# A nanobody against a phage HNH endonuclease

A phenylalanine ends the target chain, directly after a run of prolines. This aromatic-tipped tail belongs to a bacteriophage HNH endonuclease, and the binder facing it is a nanobody (VHH). All structures and binding outcomes here are computed predictions, and none is measured in an assay.

Target sequence: MDYKSKRWLCLRDAILRRDGYRCREASRYGRNEMATTVHHVYPVDDFPGWQWCRWNLIAVSQQAHNSFHDRTTGKLTERGLAWQRRVIPPLDSPPPF

Starting nanobody: EVQLQASGGGLVQAGGSLRLSCAASRSISDFVAMGWYRQAPGKQRELVASITSVDITYYPDSVKGRFAISRDNAENTVYLQMNSLKPEDTAVYYCNTKLPRRPRFWGQGTQVTVSS

The predicted pose of the binder on its target:
Amino acid sequence: MDYKSKRWLCLRDAILRRDGYRCREASRYGRNEMATTVHHVYPVDDFPGWQWCRWNLIAVSQQAHNSFHDRTTGKLTERGLAWQRRVIPPLDSPPPF
Amino acid sequence: EVQLQASGGGLVQAGGSLRLSCAASRSISDFVAMGWYRQAPGKQRELVASITSVDITYYPDSVKGRFAISRDNAENTVYLQMNSLKPEDTAVYYCNTKLPRRPRFWGQGTQVTVSS
């Protein structure tokens, strides 16, 4: 995905507005943190067919976003995987693998 | 590198059941997802079940309610339980897997034949 593209920047802004510019991870703990980025619950590298799906995107703080990925392996952390348990792909969206 | 070995195919009468196994050469707790596909002669390979590392499953309408995918991390194996089998389920069944940020890996197939 080209994160500099107009398509992505427009989608990113739409997701930030949808989520009220609040970090959805922090909100789960009762905290009100500003969202500064958008996270793919199902990462693009593993699920490229879902990269543009709004249901796959959540607004988060940079700190929350960093907490979803293991820097060494690139794998989702338990915090990142927990979002996959909460976000169920729609029935008409077969996995892209 | 991942090696996948599918087994458990065979001949079964319509209405019967089979359980397919897909054994992996490494821990399946590392996989993003695993899936079962089938290909009948002259047809394209189609997805029949998938499961993510957090146990989110998917089934197309053609098998929903009849097939169930599961995984056993301790045995590094993914299963496909096939119930109420129909002749149209006759195909070679393949498993695949997705590692984080890697291309898919495919196993060799196992033949399932459902007789009338």
């Amino acid at each position: 995905m080209d994160y500099k593209s107009k398509r992505w920047l427009c989608l990113r802004d739409a997701i930030l507005r949808r989520d009220g510019y609040r970090c959805r991870e922090a909100s789960r703990y009762g905290r009100n943190e500003m969202a500064t980025t958008v996270h793919h619950v199902y990462p693009v590298d593993d699920f490229p067919g879902w990269q543009w799906c709004r249901w796959n995107l959540i607004a988060v703080s940079q700190q929350a976003h960093n907490s979803f990925h293991d820097r060494t392996t690139g794998k989702l952390t338990e915090r990142g995987l927990a979002w996959q348990r909460r976000v169920i792909p729609p029935l008409d969206s077969p996995p892209p693998f | 590198e991942v090696q996948l070995q599918a087994s458990g195919g065979g001949l079964v009468q319509a209405g019967g059941s089979l359980r397919l196994s897909c054994a992996a050469s490494r821990s399946i707790s590392d996989f993003v997802a695993m899936g079962w596909y089938r290909q009948a002669p002259g047809k394209q390979r189609e997805l029949v079940a998938s499961i993510t590392s957090v146990d989110i499953t998917y089934y197309p309408d053609s098998v929903k309610g009849r097939f169930a995918i599961s995984r056993d991390n301790a045995e590094n194996t993914v299963y496909l339980q096939m119930n109420s089998l129909k002749p149209e389920d006759t195909a070679v069944y393949y498993c695949n897997t997705k590692l984080p940020r890697r291309p898919r890996f495919w196993g060799q197939g196992t033949q399932v034949t459902v007789s009338s």

Residues are numbered sequentially along each chain, without an antibody numbering scheme. Each step makes substitutions in the parent, the best design up to that point, and is compared with it.

## Y58F/R104F

How would binding shift if the nanobody took on Y58F/R104F?

It would probably strengthen. In CDR2, Tyr58 lies against the target's Pro94 and Pro95, and Phe58 extends that contact to Pro96. In CDR3, Phe104 still touches the target's Phe97 but lacks the hydrogen bond Arg104 makes to its backbone.

The binder's Thr52 and Ile56 also gain contacts with the target's Phe47 and Pro89, respectively, while its Val32, Tyr37 and Leu47 lose contacts. Aromatic faces stack well on proline rings, which may help, but neither substitution can be credited alone. Both carry forward.

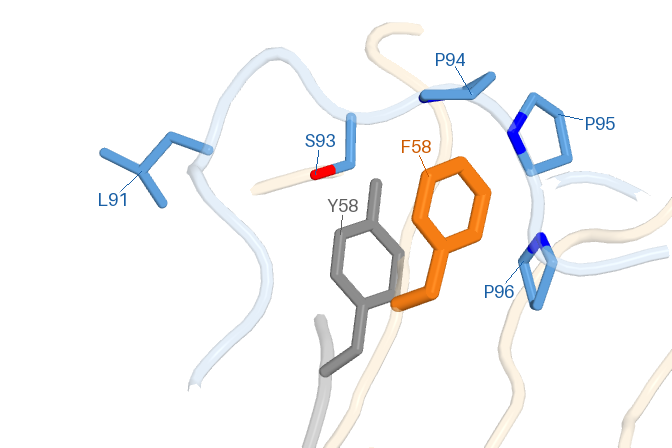
Y58F beside the target's Pro94, Pro95 and Pro96, with the old side chain gray, the new one orange and target residues blue. Each close-up shows one of several predicted models, with close polar atoms joined by dashes; the text goes by what most predictions agree on, which may be fewer bonds.

## R101V/F104Y

Is R101V/F104Y a gain-of-affinity pair?

No, it sharply reduces predicted affinity. Arg101 in CDR3 forms a salt bridge with the target's Asp45, hydrogen-bonds through its backbone to Asp46 and touches Gly74. Val101 only grazes Asp46. Tyr104 stays against the target's Phe97 and adds a hydrogen bond to the Asp46 backbone.

Losing a long, positive side chain beside an acidic loop is a plausible cause, though the tyrosine may share the blame. The parent stays.

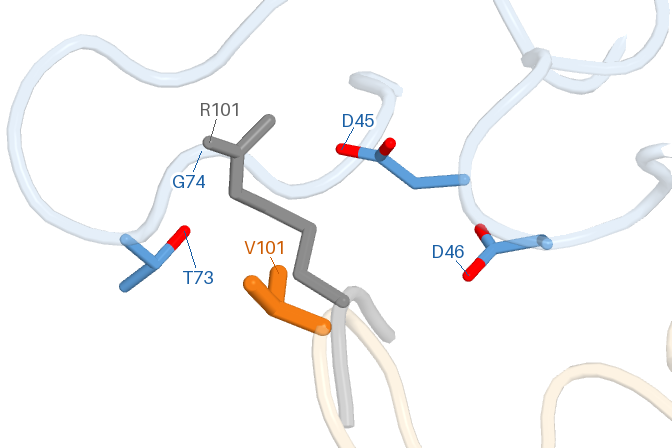
R101V near the target's Asp45, Asp46, Thr73 and Gly74.

## S50V/P100R

Would the S50V/P100R variant be preferred over the parent for engaging the target?

Yes, it is predicted to bind better. Ser50 in CDR2 hardly reaches the target's Pro96 and Phe97, whereas Val50 sits against both, a nonpolar side chain on a nonpolar surface. In CDR3, Pro100 touches only the target's Lys75. Arg100 also meets Gly74 and hydrogen-bonds to the backbone of Thr73 and Gly74.

The binder's Val32 regains the target's Phe47, while its Lys98 loses a salt bridge to Asp46. Either substitution could be helping, and both are kept.

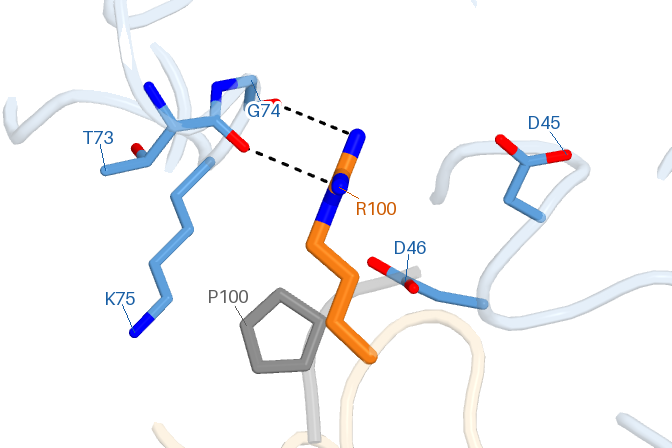
P100R beside the target's Thr73, Gly74 and Lys75, with Asp45 and Asp46 also drawn.

## V32P/K98N

Is V32P/K98N a gain, a loss or neutral for binding?

It is predicted to be about neutral. Pro32 in CDR1 covers the target's Asp46 and Phe47, as Val32 does. In CDR3, Lys98 only brushes the target's Asp45 and Asp46, while Asn98 hydrogen-bonds to the Asp46 backbone and touches Phe97.

The binder's Ala33 gains Phe47, but its Arg100 loses Lys75 and its Arg101 loses the Asp45 salt bridge. These changes may cancel, and the parent is unchanged.

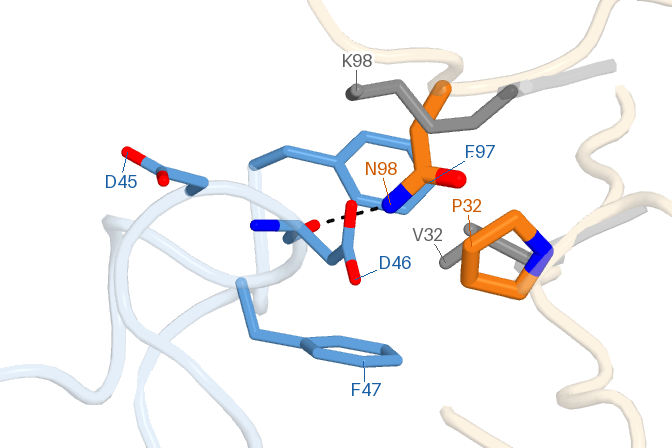
V32P/K98N with the target's Asp45, Asp46, Phe47 and Phe97.

## P103Q/F104Q

What would P103Q/F104Q do to binding?

It would probably strengthen it. Position 103 in CDR3 has no lasting target contact as either proline or glutamine. Gln104 gives up the contact Phe104 makes with the target's Phe97, and the binder's Arg101 loses its salt bridge to Asp45.

The contacts do not explain the gain, which might come from how the loop settles. Evidently the modelled interface can do without both that salt bridge and a ring at 104. This variant becomes the parent.

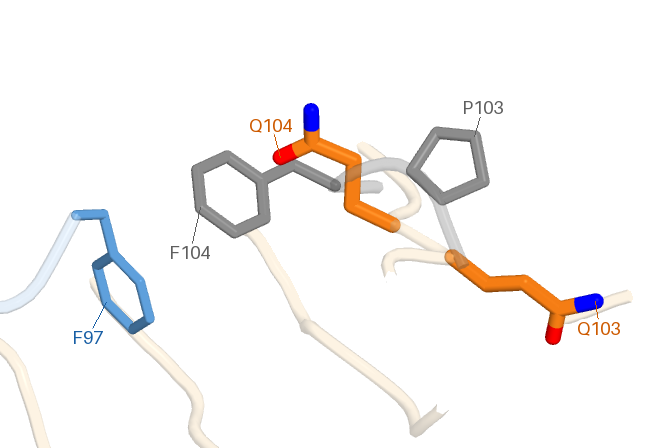
P103Q/F104Q shown with the target's Phe97.

## A33M/R101P

Does A33M/R101P raise affinity?

No, predicted affinity falls steeply. Ala33 in CDR1 touches the target's Phe97, and the longer Met33 reaches Phe47 too. Arg101, by now only skimming the target's Asp46 and Thr73, becomes a proline with no lasting contact. The binder's Tyr37 gains Phe97, and its Arg100 loses Gly74.

Methionine may crowd the site, or proline may distort CDR3. Both replacements of Arg101 accompany large predicted losses, which hints at a role beyond the salt bridge, but neither is isolated. The pair is dropped.

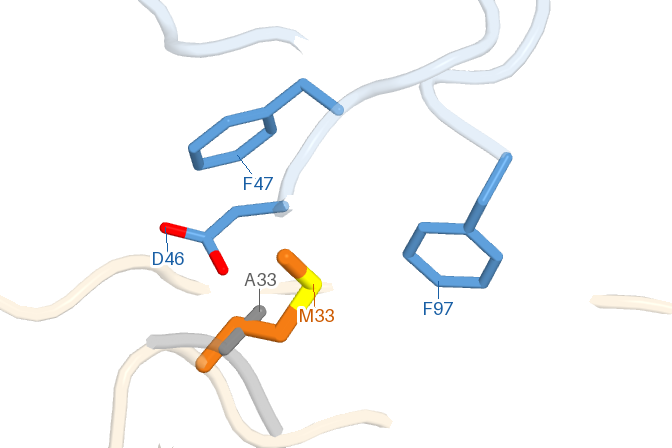
A33M among the target's Asp46, Phe47 and Phe97.

## F58E

Would the F58E variant be favored over the parent?

No, the parent is predicted to bind far better. Phe58 covers the target's Pro94, Pro95 and Pro96, but Glu58 leaves them all and touches Trp50 and Pro89 instead. A carboxylate offers no broad face for stacking and is costly to bury, which probably makes it a poor match for this nonpolar patch. Phe58 stays.

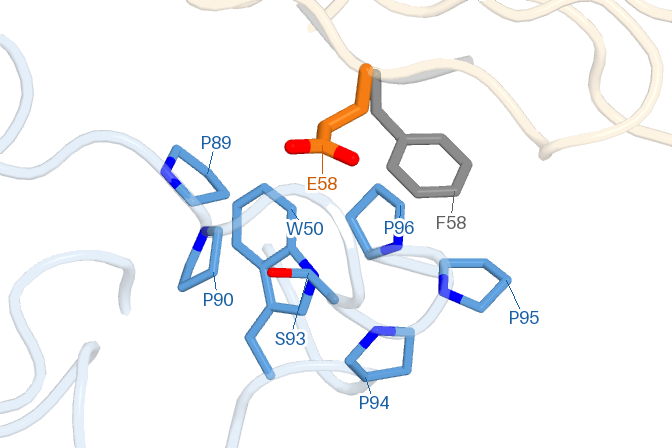
F58E with the target's Trp50, Pro89 and Pro94 to Pro96.

## R102K

Does R102K count as a gain, a loss or neutral?

It counts as a predicted loss. Arg102 in CDR3 lies against the target's Asp45 and forms a salt bridge with it, while Lys102, despite the same charge, holds no steady contact. The binder's Tyr37, Leu47 and Ile56 gain contacts, but its Val32 loses the target's Phe47 and its framework Lys64 loses a hydrogen bond to the Leu91 backbone.

Lysine may simply fail to settle on this part of the target, so charge alone seems insufficient. The parent keeps Arg102.

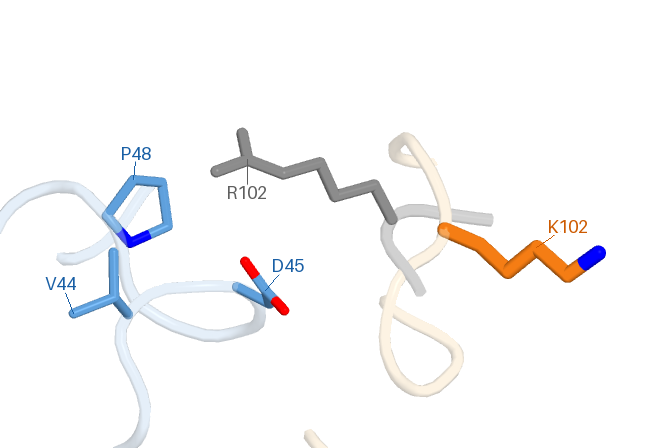
R102K near the target's Val44, Asp45 and Pro48.

## T52Q/F58Y

How would binding respond to T52Q/F58Y?

It would likely weaken greatly. In the parent's CDR2, Thr52 meets the target's Phe47 and Phe58 meets the tail prolines. The variant has no reliably modelled position on the target, so its contacts cannot be read.

The starting design accommodates Tyr58, which casts some suspicion on the longer Gln52, though the background differs. Neither is kept.

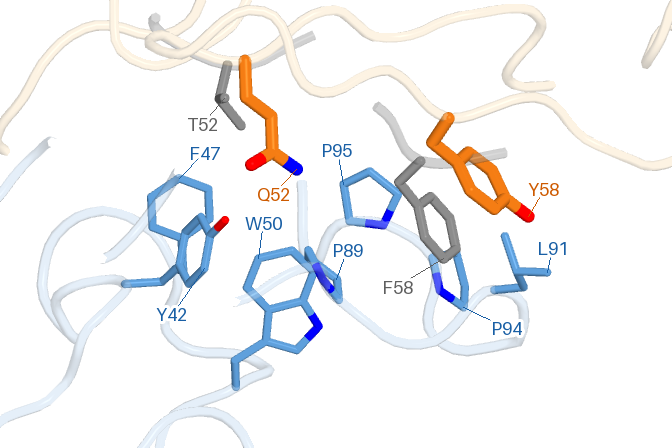
T52Q/F58Y with the target's Phe47, Trp50, Pro94 and Pro95.

## T52G/F58A

Is T52G/F58A an affinity-enhancing pair?

No, predicted affinity drops heavily, and again no trustworthy arrangement of the complex emerges. Glycine removes the side chain that meets the target's Phe47, and alanine removes the ring that covers Pro94 to Pro96. Stripping both probably leaves CDR2 too little surface to grip with, though their shares cannot be separated. The parent stands.

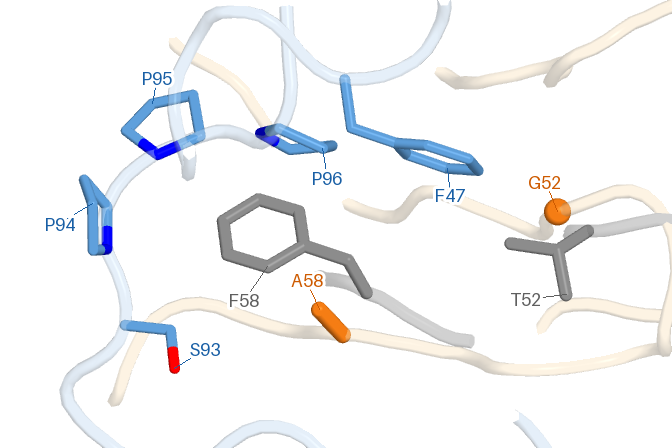
T52G/F58A with the target's Phe47 and Ser93 to Pro96.

## L99Y/R102L

Would L99Y/R102L be preferred to the parent?

No, neither is predicted to bind clearly better. In CDR3, Leu99 only grazes the target's Asp46, and Tyr99 has no lasting contact. Leu102 trades the Asp45 salt bridge for a nonpolar contact with the target's Pro48.

Position 102 therefore need not be positive, at least alongside Tyr99. Arginine and leucine each find a partner where lysine finds none, which may explain the difference. The parent is retained.

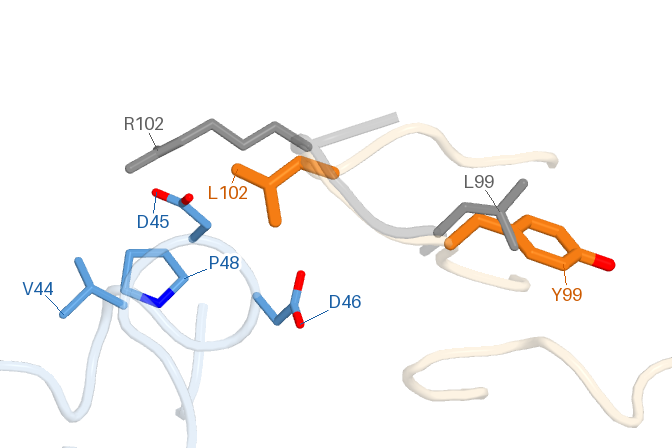
L99Y/R102L near the target's Asp45, Asp46 and Pro48.

## I56F

Where does I56F fall: gain, loss or neutral?

It is a large predicted loss. Ile56 in CDR2 rests against the target's Pro89, whereas Phe56 finds no stable contact. The binder's Lys64 also loses its hydrogen bond to the target's Leu91 backbone.

Both side chains are hydrophobic, so shape is the likely issue: a rigid ring may not fit where a compact, branched chain does. Ile56 remains.

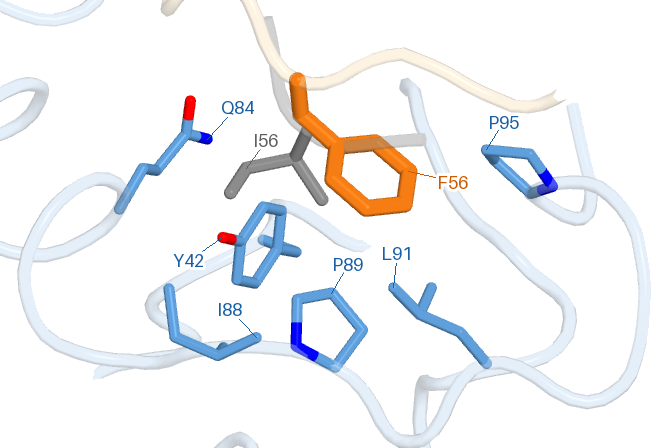
I56F near the target's Gln84, Ile88, Pro89 and Leu91.

## F58H

Which way would binding move with F58H?

It would likely weaken. His58 keeps the target's Pro95 and Pro96 but exchanges Pro94 for Ser93. Its smaller, more polar ring probably covers the prolines less well than phenylalanine does. The predicted loss is milder than with glutamate, consistent with a ring preserving some stacking. The parent keeps Phe58.

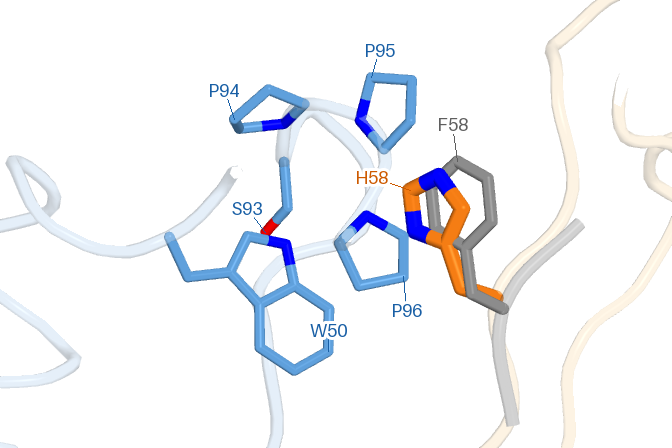
F58H beside the target's Trp50 and Ser93 to Pro96.

## V54L/R100V

Does V54L/R100V improve affinity?

No, it greatly reduces predicted affinity. Leu54 in CDR2 touches the same helical target residues as Val54: Leu81, Gln84 and Arg85. Val100 stays against the target's Gly74 and Lys75 but lacks the hydrogen bond Arg100 makes to the Thr73 backbone.

Losing arginine's reach and polarity is one possible cause, and crowding by the larger leucine is another. Both substitutions are discarded.

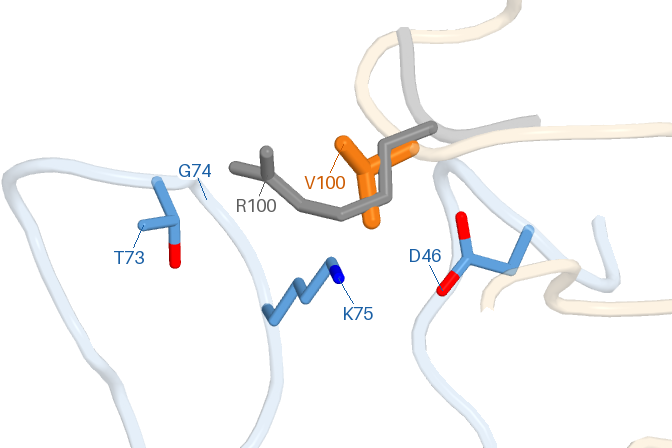
R100V with the target's Asp46, Thr73, Gly74 and Lys75.

## F58W

Would the F58W variant engage the target better than the parent?

Yes, it is predicted to bind better. Trp58 keeps the target's Pro94, Pro95 and Pro96, reaches Trp50, and adds hydrogen bonding to the backbone of Ser93 and Pro94.

The indole offers a broader face than phenylalanine, plus an NH group that can donate to backbone carbonyls. Histidine also has an NH, so the large ring is probably an important part of the benefit. Trp58 carries forward.

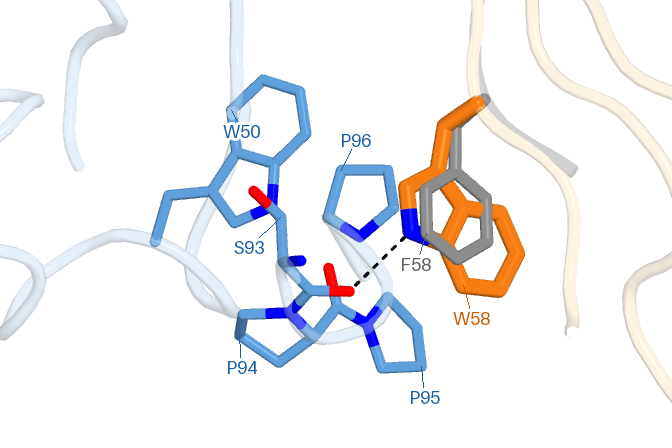
F58W with the target's Trp50 and Ser93 to Pro96.

## L99I/R100Y

Is L99I/R100Y a gain, a loss or neutral?

It is a large predicted loss. Neither Leu99 nor Ile99 holds a steady target contact. Like Arg100, Tyr100 touches the target's Gly74 and Lys75 and hydrogen-bonds to the Gly74 backbone. The binder's Lys98 gains Asp46, while its Leu47 loses Phe97.

Such similar contacts do not explain the drop. Arginine's charge may matter near the target's acidic loop, or Ile99 may alter the shape of CDR3. The parent stays.

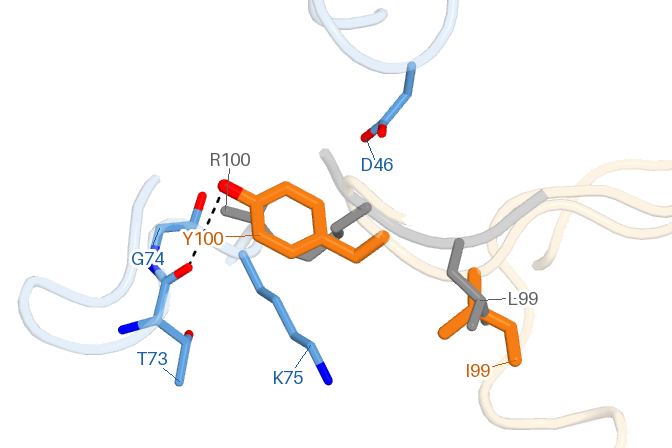
L99I/R100Y with the target's Asp46, Thr73, Gly74 and Lys75.

## The resulting design

The best design overall is the F58W variant, which differs from the start by S50V/Y58W/P100R/P103Q/R104Q. It is predicted to bind far better than the starting nanobody, with a confidently modelled interface.

Final nanobody: EVQLQASGGGLVQAGGSLRLSCAASRSISDFVAMGWYRQAPGKQRELVAVITSVDITWYPDSVKGRFAISRDNAENTVYLQMNSLKPEDTAVYYCNTKLRRRQQFWGQGTQVTVSS

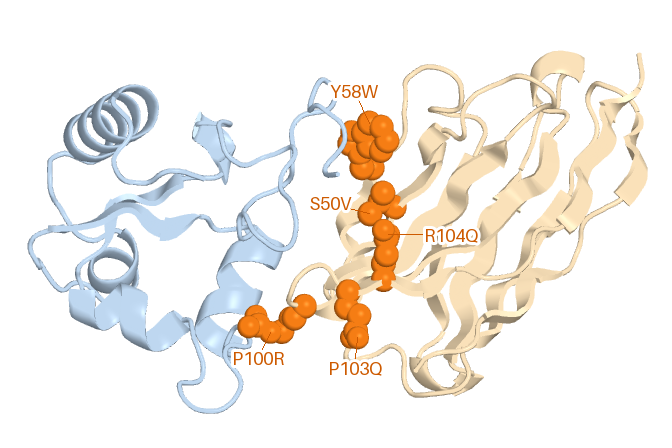
The final complex, with the target pale blue, the binder pale orange and side chains that differ from the start as orange spheres.

## What does this target want from a binder?

The predictions favor a large aromatic at binder position 58, against the target's Pro94 to Pro96 and Trp50. Tryptophan does best, followed by phenylalanine, with histidine and especially glutamate behind. Around it they favor compact side chains: Ile56 on the target's Pro89, Val50 and Ala33 on Phe97, Thr52 and Val32 on Phe47, and Val54 on the helix. Of these, only Ile56 is tested alone. The framework adds Leu47 against the target's Phe97 and Lys64 bonded to the Leu91 backbone.

In CDR3, the predictions favor Arg100 against the target's Gly74 and Lys75, and retaining Arg101, although both conclusions rest on paired substitutions. Glutamines at 103 and 104 serve without steady target contact.

They disfavor a small or acidic residue at 58, phenylalanine at 56, lysine at 102, and changing Thr52 together with the ring at 58. Close nonpolar fit along the target's tail appears more dependable than any one salt bridge to its acidic loop.